Designing a nanobody against a Streptomyces carrier domain

The target is a carrier domain-containing protein from Streptomyces, possibly a single domain of it.

Target sequence: MTVHQEPRSDTERLVAEIWQEVLGIDGVGAHDNFFELGGHSLLATQVANKIDLLTDVQIDLKFFFRNPTVADLARHLLDLLREES

Starting nanobody, numbered sequentially along the chain: QVQLQESGGGLVQAGSSLRLACAATGSIASMNIVGWYRQAPGKQRGMVAIIIDDDDTNYADSVKGRFTISRDNAKNTVYLQMNSLKPEDTATYYCHAAKSLDGGTFRRVIEYWGQGTQVTVSS

Co-folded model of the target and the binder:
């Protein structure tokens, strides 16, 4: 029996799409770990820079290494966007 | 100008331990990220363990509790202690280091890779 991930927020979808582009893979789920999927320091900066370009929010790369899932990064991004209001 | 050279790999039986070392020719103390990645045939290279600055560590789920990363800045060396080895740990292990080019903001980094050392775990 295959049970898919719960529906993702728009922010989780954005993060997952960026990861898929940067890593060259498909099917990134909300709880996948970027660095176990093949991510490393240069690719992590590419993700952070694309997020900055699209949202004008700078993700701390050390935060990303410490909290490496789509869901973690999406939650952090949402928190930062709300702080700018 | 940083060069990384791994050592300590080999062929061992399941349940054994190995200690990998990564010697650097440049200052490892100046690196913001140091760690180990591995790649088995037909798989993507993936993180095994990293140290962020001098205090935070992150491990792949498959190695938690069995592997321990450490760094010795005075010896300019990063270590990976690998206990309770399993055949699934068979891979080429690569040393990785990265330094921020932006004074710690990490918008741009330079990264370094070693040539790899083979670890083979037989059942």
């Amino acid at each position: 029996m295959t049970v898919h991930q719960e529906p993702r927020s728009d922010t989780e979808r954005l993060v997952a799409e960026i990861w898929q582009e940067v890593l060259g893979i498909d099917g990134v789920g909300a709880h996948d770990n970027f660095f176990e999927l093949g991510g490393h320091s240069l690719l992590a900066t590419q993700v952070a820079n694309k997020i900055d370009l699209l949202t004008d929010v700078q993700i701390d790369l050390k935060f990303f290494f410490r909290n490496p899932t789509v869901a973690d990064l999406a939650r952090h991004l949402l928190d930062l966007l709300r702080e700018e209001s | 100008q940083v060069q990384l050279q791994e050592s300590g790999g080999g062929l061992v039986q399941a349940g054994s331990s190995l200690r990998l070392a990564c010697a650097a020719t440049g200052s490892i103390a100046s690196m913001n990220i140091v760690g180990w990645y591995r790649q088995a045939p037909g798989k993507q290279r993936g993180m095994v363990a990293i140290i962020i600055d001098d205090d935070d560590t992150n491990y792949a789920d498959s190695v938690k509790g069995r592997f321990t990363i450490s760094r010795d800045n005075a010896k300019n060396t990063v270590y990976l202690q690998m206990n309770s080895l399993k055949p699934e740990d068979t891979a080429t292990y690569y040393c990785h280091a990265a330094k921020s080019l932006d004074g710690g903001t990490f918008r741009r980094v330079i990264e370094y890779w070693g040539q790899g050392t083979q670890v083979t775990v037989s059942s």

The structures and outcomes that follow, however plausible, are computed predictions and not measurements.

The first design makes the swap F106L in the binder's CDR3 loop, where Phe106 rests against the target's Leu61 and Lys62. It is superior to the start by the score and becomes the parent, the design on which further swaps are made. Leu106 nestles among target Ala44, Ala48, Asp60, Leu61 and Phe64, while its backbone hydrogen-bonds to Thr45 and to the backbone of Ile59. Target Leu61 also gains contacts with binder Asn32 and Ile33 and a backbone hydrogen bond with binder Gly104. Leucine probably fits this largely nonpolar hollow more easily than a rigid ring does, helping the two backbones pair.

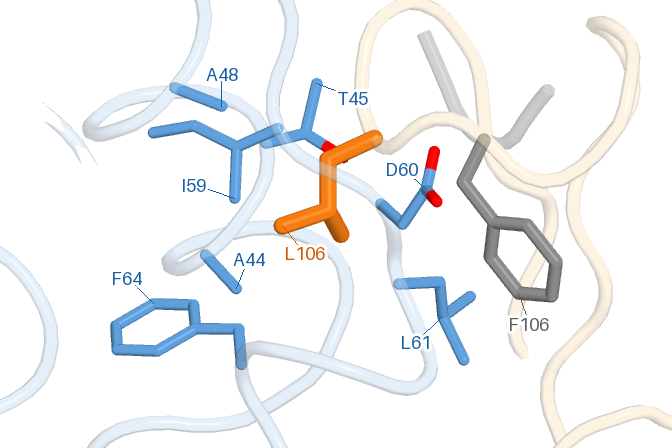
F106L, with the old side chain in gray, the new one in orange, and target Ala44, Thr45, Ala48, Ile59, Asp60, Leu61 and Phe64 in blue. Throughout, dashed lines are the polar contacts of just the one model drawn; the text follows the consensus of the predictions, so the two can differ.

In CDR1, I33V shortens an isoleucine that touches target Leu61 and Phe65. By the score this design is superior, and it becomes the parent. Val33 keeps both contacts, and binder Val109 now reaches target Leu61 too. Removing one carbon may let the neighboring side chains settle more comfortably around that leucine.

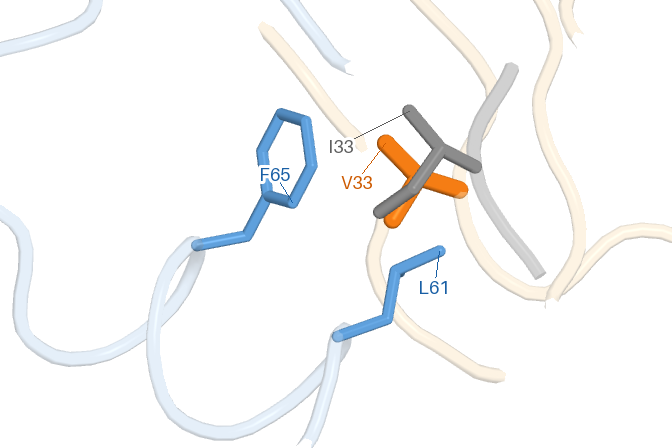
I33V beside target Leu61 and Phe65.

The swap I52K changes a CDR2 isoleucine lying against target Lys62, Phe65 and Arg66. The result is far inferior by the score, and the parent stands. Lys52 only grazes those three residues, although binder Asp54 gains a salt bridge to target Arg66. The likely cost is the exchange of nonpolar packing for a positive charge beside two others.

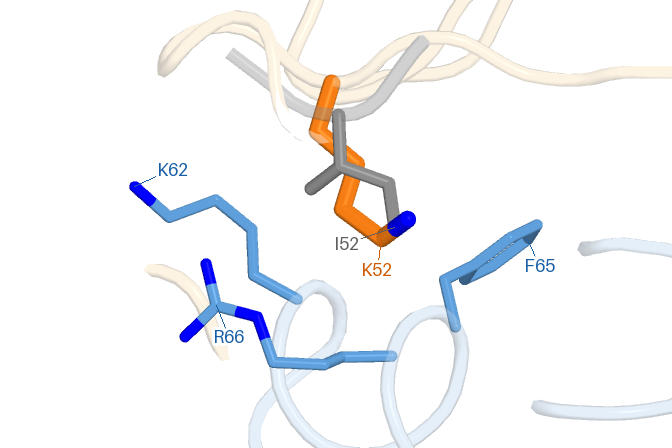
I52K with target Lys62, Phe65 and Arg66.

Next, L106F restores phenylalanine where the binder's leucine fills the hollow between target Ala44, Ala48, Ile59, Leu61 and Phe64. The score ranks this design far inferior, so leucine stays. The ring lies against target Leu61 and Lys62, and the loop loses its backbone bonds to Ile59 and Leu61. This largely reverses the structural effect of F106L and again suggests that leucine is the easier fit.

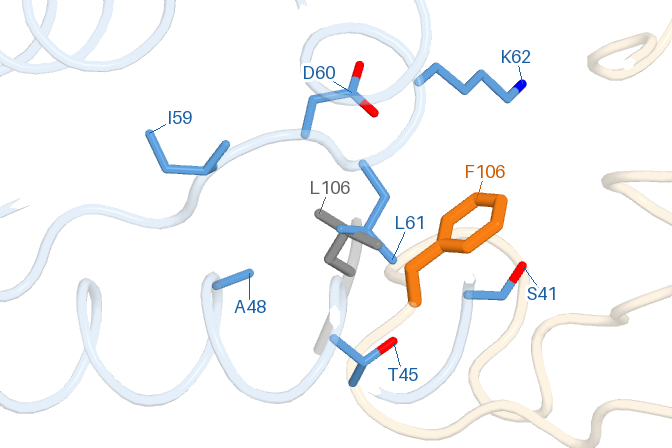
L106F among target Thr45, Ala48, Ile59, Leu61 and Lys62.

The swap E111Q removes the charge from a CDR3 glutamate that hydrogen-bonds to target His40 and the Ser41 backbone and touches Ser41 and Leu42. Design and parent are about level by the score, and Glu111 is retained. Gln111 keeps these contacts and adds a bond to the backbone of target Leu42. The charge seems dispensable when a side chain of equal length supplies the hydrogen bonds.

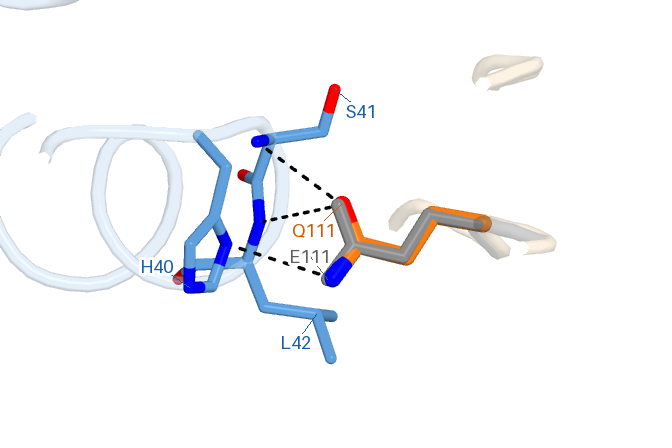
E111Q next to target His40, Ser41 and Leu42.

With L106P, proline replaces the binder leucine that occupies the hollow and bonds through its backbone to target Thr45 and Ile59. This design is far inferior by the score and is dropped. Pro106 touches only target Asn49, and binder Gly104 loses its bond to Leu61, although binder Arg107 gains bonds to target Ala48 and Asn49. Proline has no amide hydrogen and restricts the backbone, so it probably cannot support the parent's loop shape.

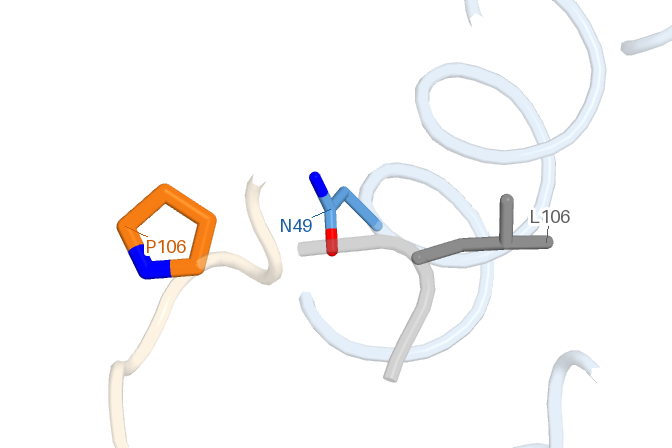
L106P near target Asn49, with the old binder superimposed on the new pose.

One position earlier, T105S trims a binder threonine that only brushes the target stretch from Gln58 to Leu61. The score is essentially unchanged, and the parent keeps Thr105. Serine makes the same faint contacts, which suggests that the threonine's methyl group contributes little.

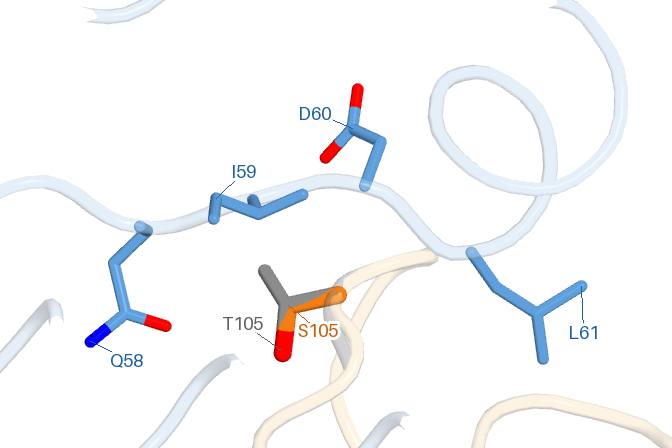
T105S alongside target Gln58, Ile59, Asp60 and Leu61.

The swap S100L enlarges a CDR3 serine in marginal contact with target Leu61. It proves inferior by the score and is not kept. Leu100 reaches target Leu61, Lys62 and Phe65, but the binder gives up contacts elsewhere: Gly104 loses its bond to target Leu61, Leu106 leaves target Ala44, and Ile52 leaves target Lys62. The added bulk appears to unseat the rest of the loop.

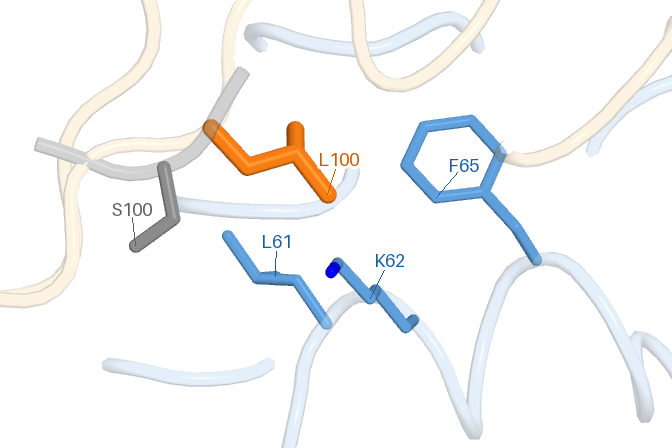
S100L with target Leu61, Lys62 and Phe65.

In E111N, a shorter amide replaces the binder glutamate that bonds to target His40 and Ser41 and leans on Leu42. By the score the design is far inferior, leaving the parent in place. Asn111 makes only a hydrogen bond to target Ser41, and binder Val109 loses its packing against Ser41 and Leu42. Since glutamine is tolerated, lost reach is a likelier cause than lost charge.

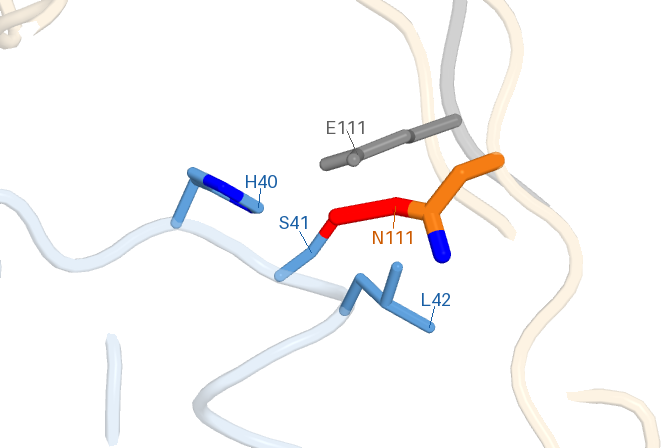
E111N beside target His40, Ser41 and Leu42.

The CDR2 swap I50T puts a smaller, more polar residue where isoleucine touches target Phe65. The score barely distinguishes it from the parent, so Ile50 remains. Thr50 still meets the ring, and its similarly branched shape may provide all the packing needed here.

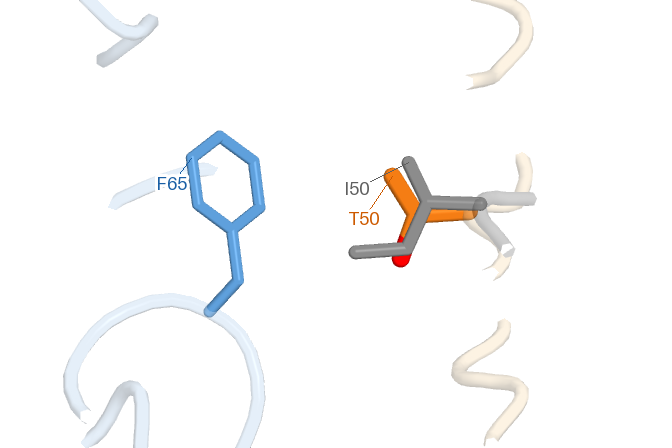
I50T against target Phe65.

The swap I52L moves the branch point of the binder side chain that contacts target Lys62, Phe65 and Arg66. This design is superior by the score and becomes the parent, adding Leu52 to Val33 and Leu106. Leu52 packs against Lys62 and Arg66 but not Phe65. Binder Asp54 gains a salt bridge to target Arg66, while binder Val109 slips off target Leu61. Leucine's shape may better suit the hydrocarbon stems of the two basic residues. The salt bridge alone is evidently not enough, since it also forms with I52K.

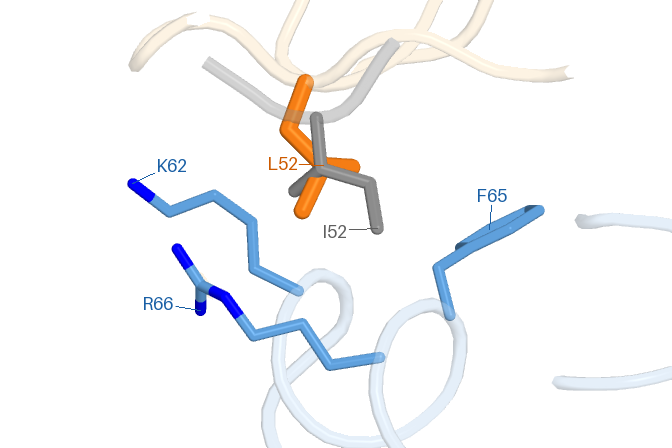
I52L among target Lys62, Phe65 and Arg66.

At the same position, L52W substitutes a large aromatic group for the leucine resting on target Lys62 and Arg66. The design is far inferior by the score, and Leu52 stays. Trp52 touches target Leu61, Lys62 and Phe65, while binder Val33 loses both Leu61 and Phe65. New salt bridges from binder Asp54 and Asp56 to target Lys62 do not compensate. The indole probably crowds Val33 off the nonpolar patch.

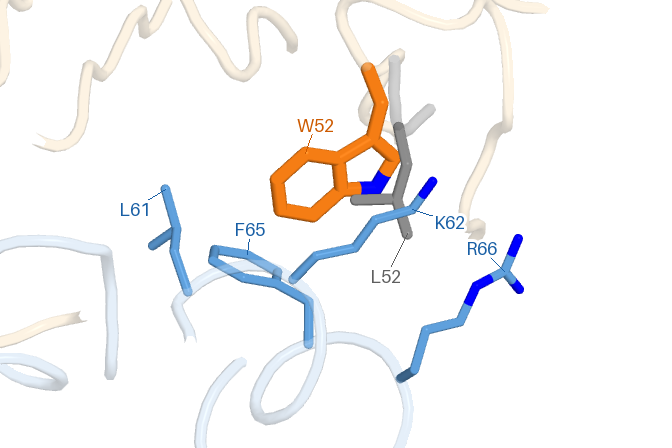
L52W with target Leu61, Lys62, Phe65 and Arg66.

The swap D56H replaces a CDR2 aspartate that forms a salt bridge with target Arg66. It comes out about even by the score and is not adopted. His56 packs against the arginine, and binder Leu52 and Val109 regain target Phe65 and Leu61, respectively. This packing may offset the lost ion pair, particularly with binder Asp54 still close by.

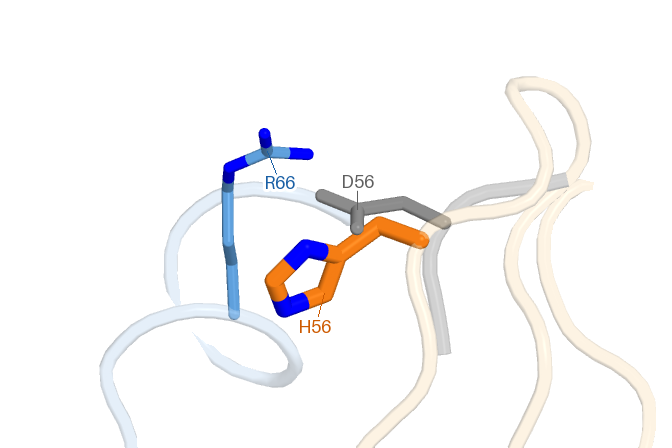
D56H beside target Arg66.

Nearby, D54T alters the other binder aspartate paired with target Arg66. Again the score shows little difference, and the parent is unchanged. Thr54 hydrogen-bonds to the arginine. Either acid thus seems replaceable while the other remains, though neither design tests losing both.

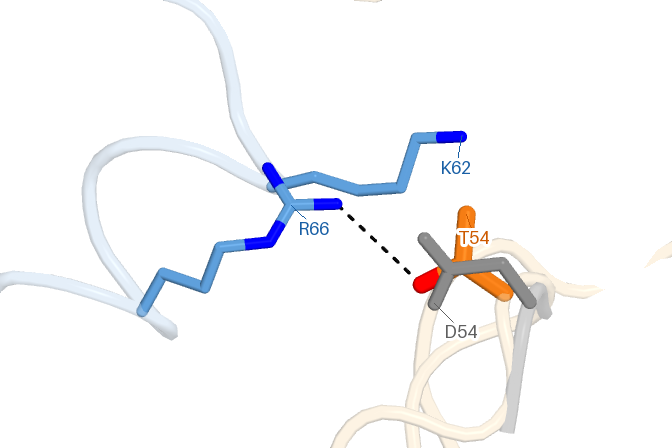
D54T near target Lys62 and Arg66.

Back in CDR3, S100V places a branched side chain where serine scarcely reaches target Leu61. The score marks it as far inferior, so Ser100 is kept. Val100 packs against Leu61, but binder Val33 and Gly104 lose their contacts with that residue, and binder Leu106 loses target Ala44. The Gly104 and Leu106 losses also occur with S100L, strengthening the inference that bulk here disturbs the loop.

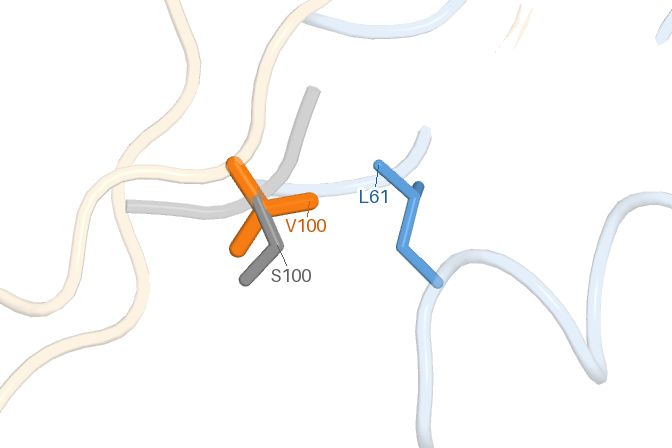
S100V next to target Leu61.

The swap N32E introduces an acid in CDR1, where asparagine touches target Leu61. The design is comparable to the parent by the score and is not carried forward. Glu32 touches target Leu61 and Lys62, and binder Leu106 adds packing against target Thr45. The new acid forms no salt bridge with the lysine, which may be why it brings no clear benefit.

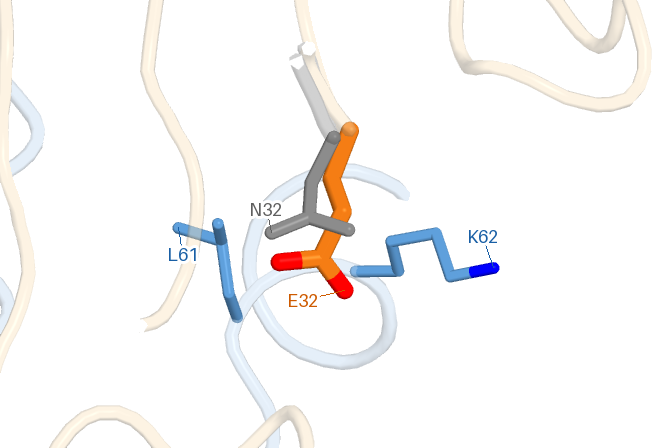
N32E with target Leu61 and Lys62.

With V109E, an acid replaces the CDR3 valine lying against target Ser41 and Leu42. This design is inferior by the score, and valine stays. Glu109 hydrogen-bonds to target Ser41 and touches Thr45 but leaves Leu42. Binder Leu106 and Glu111 also lose packing against target Ile59 and His40, respectively. The hydrogen bond probably does not repay the lost nonpolar contact and the cost of placing another charge near Glu111.

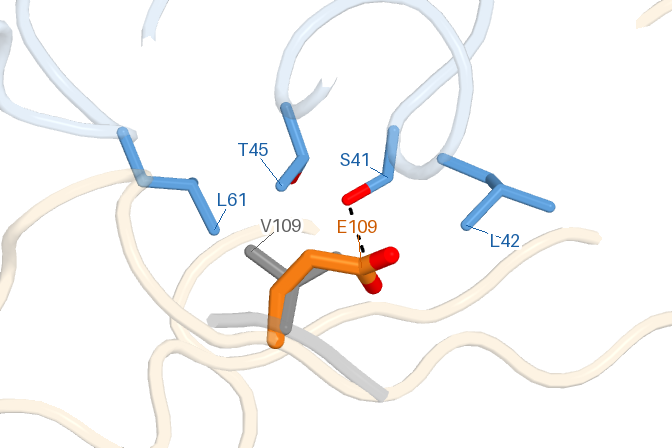
V109E among target Ser41, Leu42, Thr45 and Leu61.

The swap L106F is now made in the parent carrying Leu52, again replacing the binder leucine seated among target Ala44, Ala48, Ile59, Leu61 and Phe64. It is far inferior by the score and is discarded. This time the ring enters the hollow, keeps the backbone bonds and also touches target Ser41 and Phe65, while binder Glu111 loses packing against target His40. These contacts do not explain so large a drop, although the ring may fit only with strain.

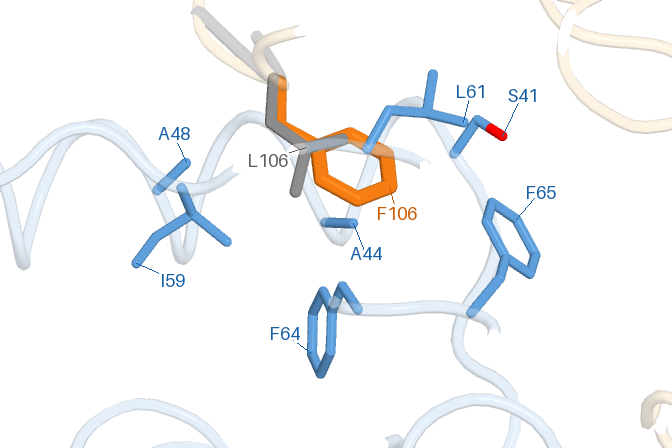
L106F with target Ser41, Ala44, Ala48, Ile59, Leu61, Phe64 and Phe65.

The best design overall carries I33V, I52L and F106L. It is far superior to the start by the score, and its interface is predicted with confidence.

Final sequence: QVQLQESGGGLVQAGSSLRLACAATGSIASMNVVGWYRQAPGKQRGMVAIILDDDDTNYADSVKGRFTISRDNAKNTVYLQMNSLKPEDTATYYCHAAKSLDGGTLRRVIEYWGQGTQVTVSS

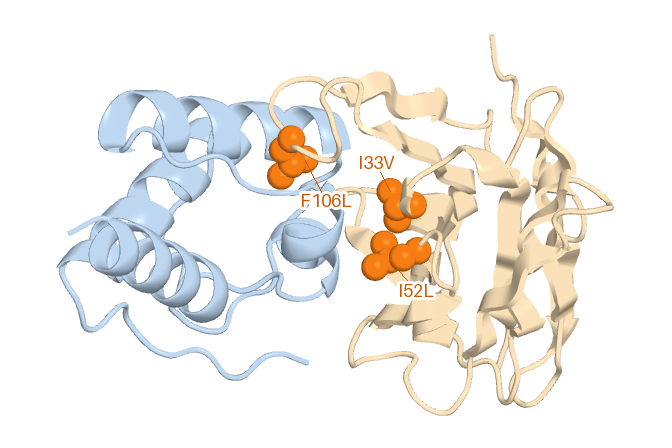
The whole final complex, with the target in pale blue, the binder in pale orange and the side chains that differ from the start as orange spheres.

The predictions favor a binder that fits modest aliphatic side chains around the target's Leu61, Phe64 and Phe65. In the binder, that means leucine at 106 to fill the hollow, valine at 33, and a small serine at 100 so that the CDR3 backbone can pair with target Ile59 and Leu61. The target's Lys62 and Arg66 are best met by leucine at binder position 52, with aspartates nearby at 53, 54 and 56. The target segment from His40 to Leu42 favors valine at binder position 109 and a hydrogen-bonding side chain as long as glutamate or glutamine at 111. Framework contacts, including binder Tyr37 and Trp113 on target His40 and binder Met47 on target Phe35, persist but are untested.

Binder positions 32, 50, 54, 56 and 105 each tolerate the one swap tried. The predictions disfavor phenylalanine or proline at 106, lysine or tryptophan at 52, nonpolar bulk at 100, an acid at 109 and a shorter side chain at 111. Extra contacts at one position are not expected to improve binding when they cost neighboring residues their fit.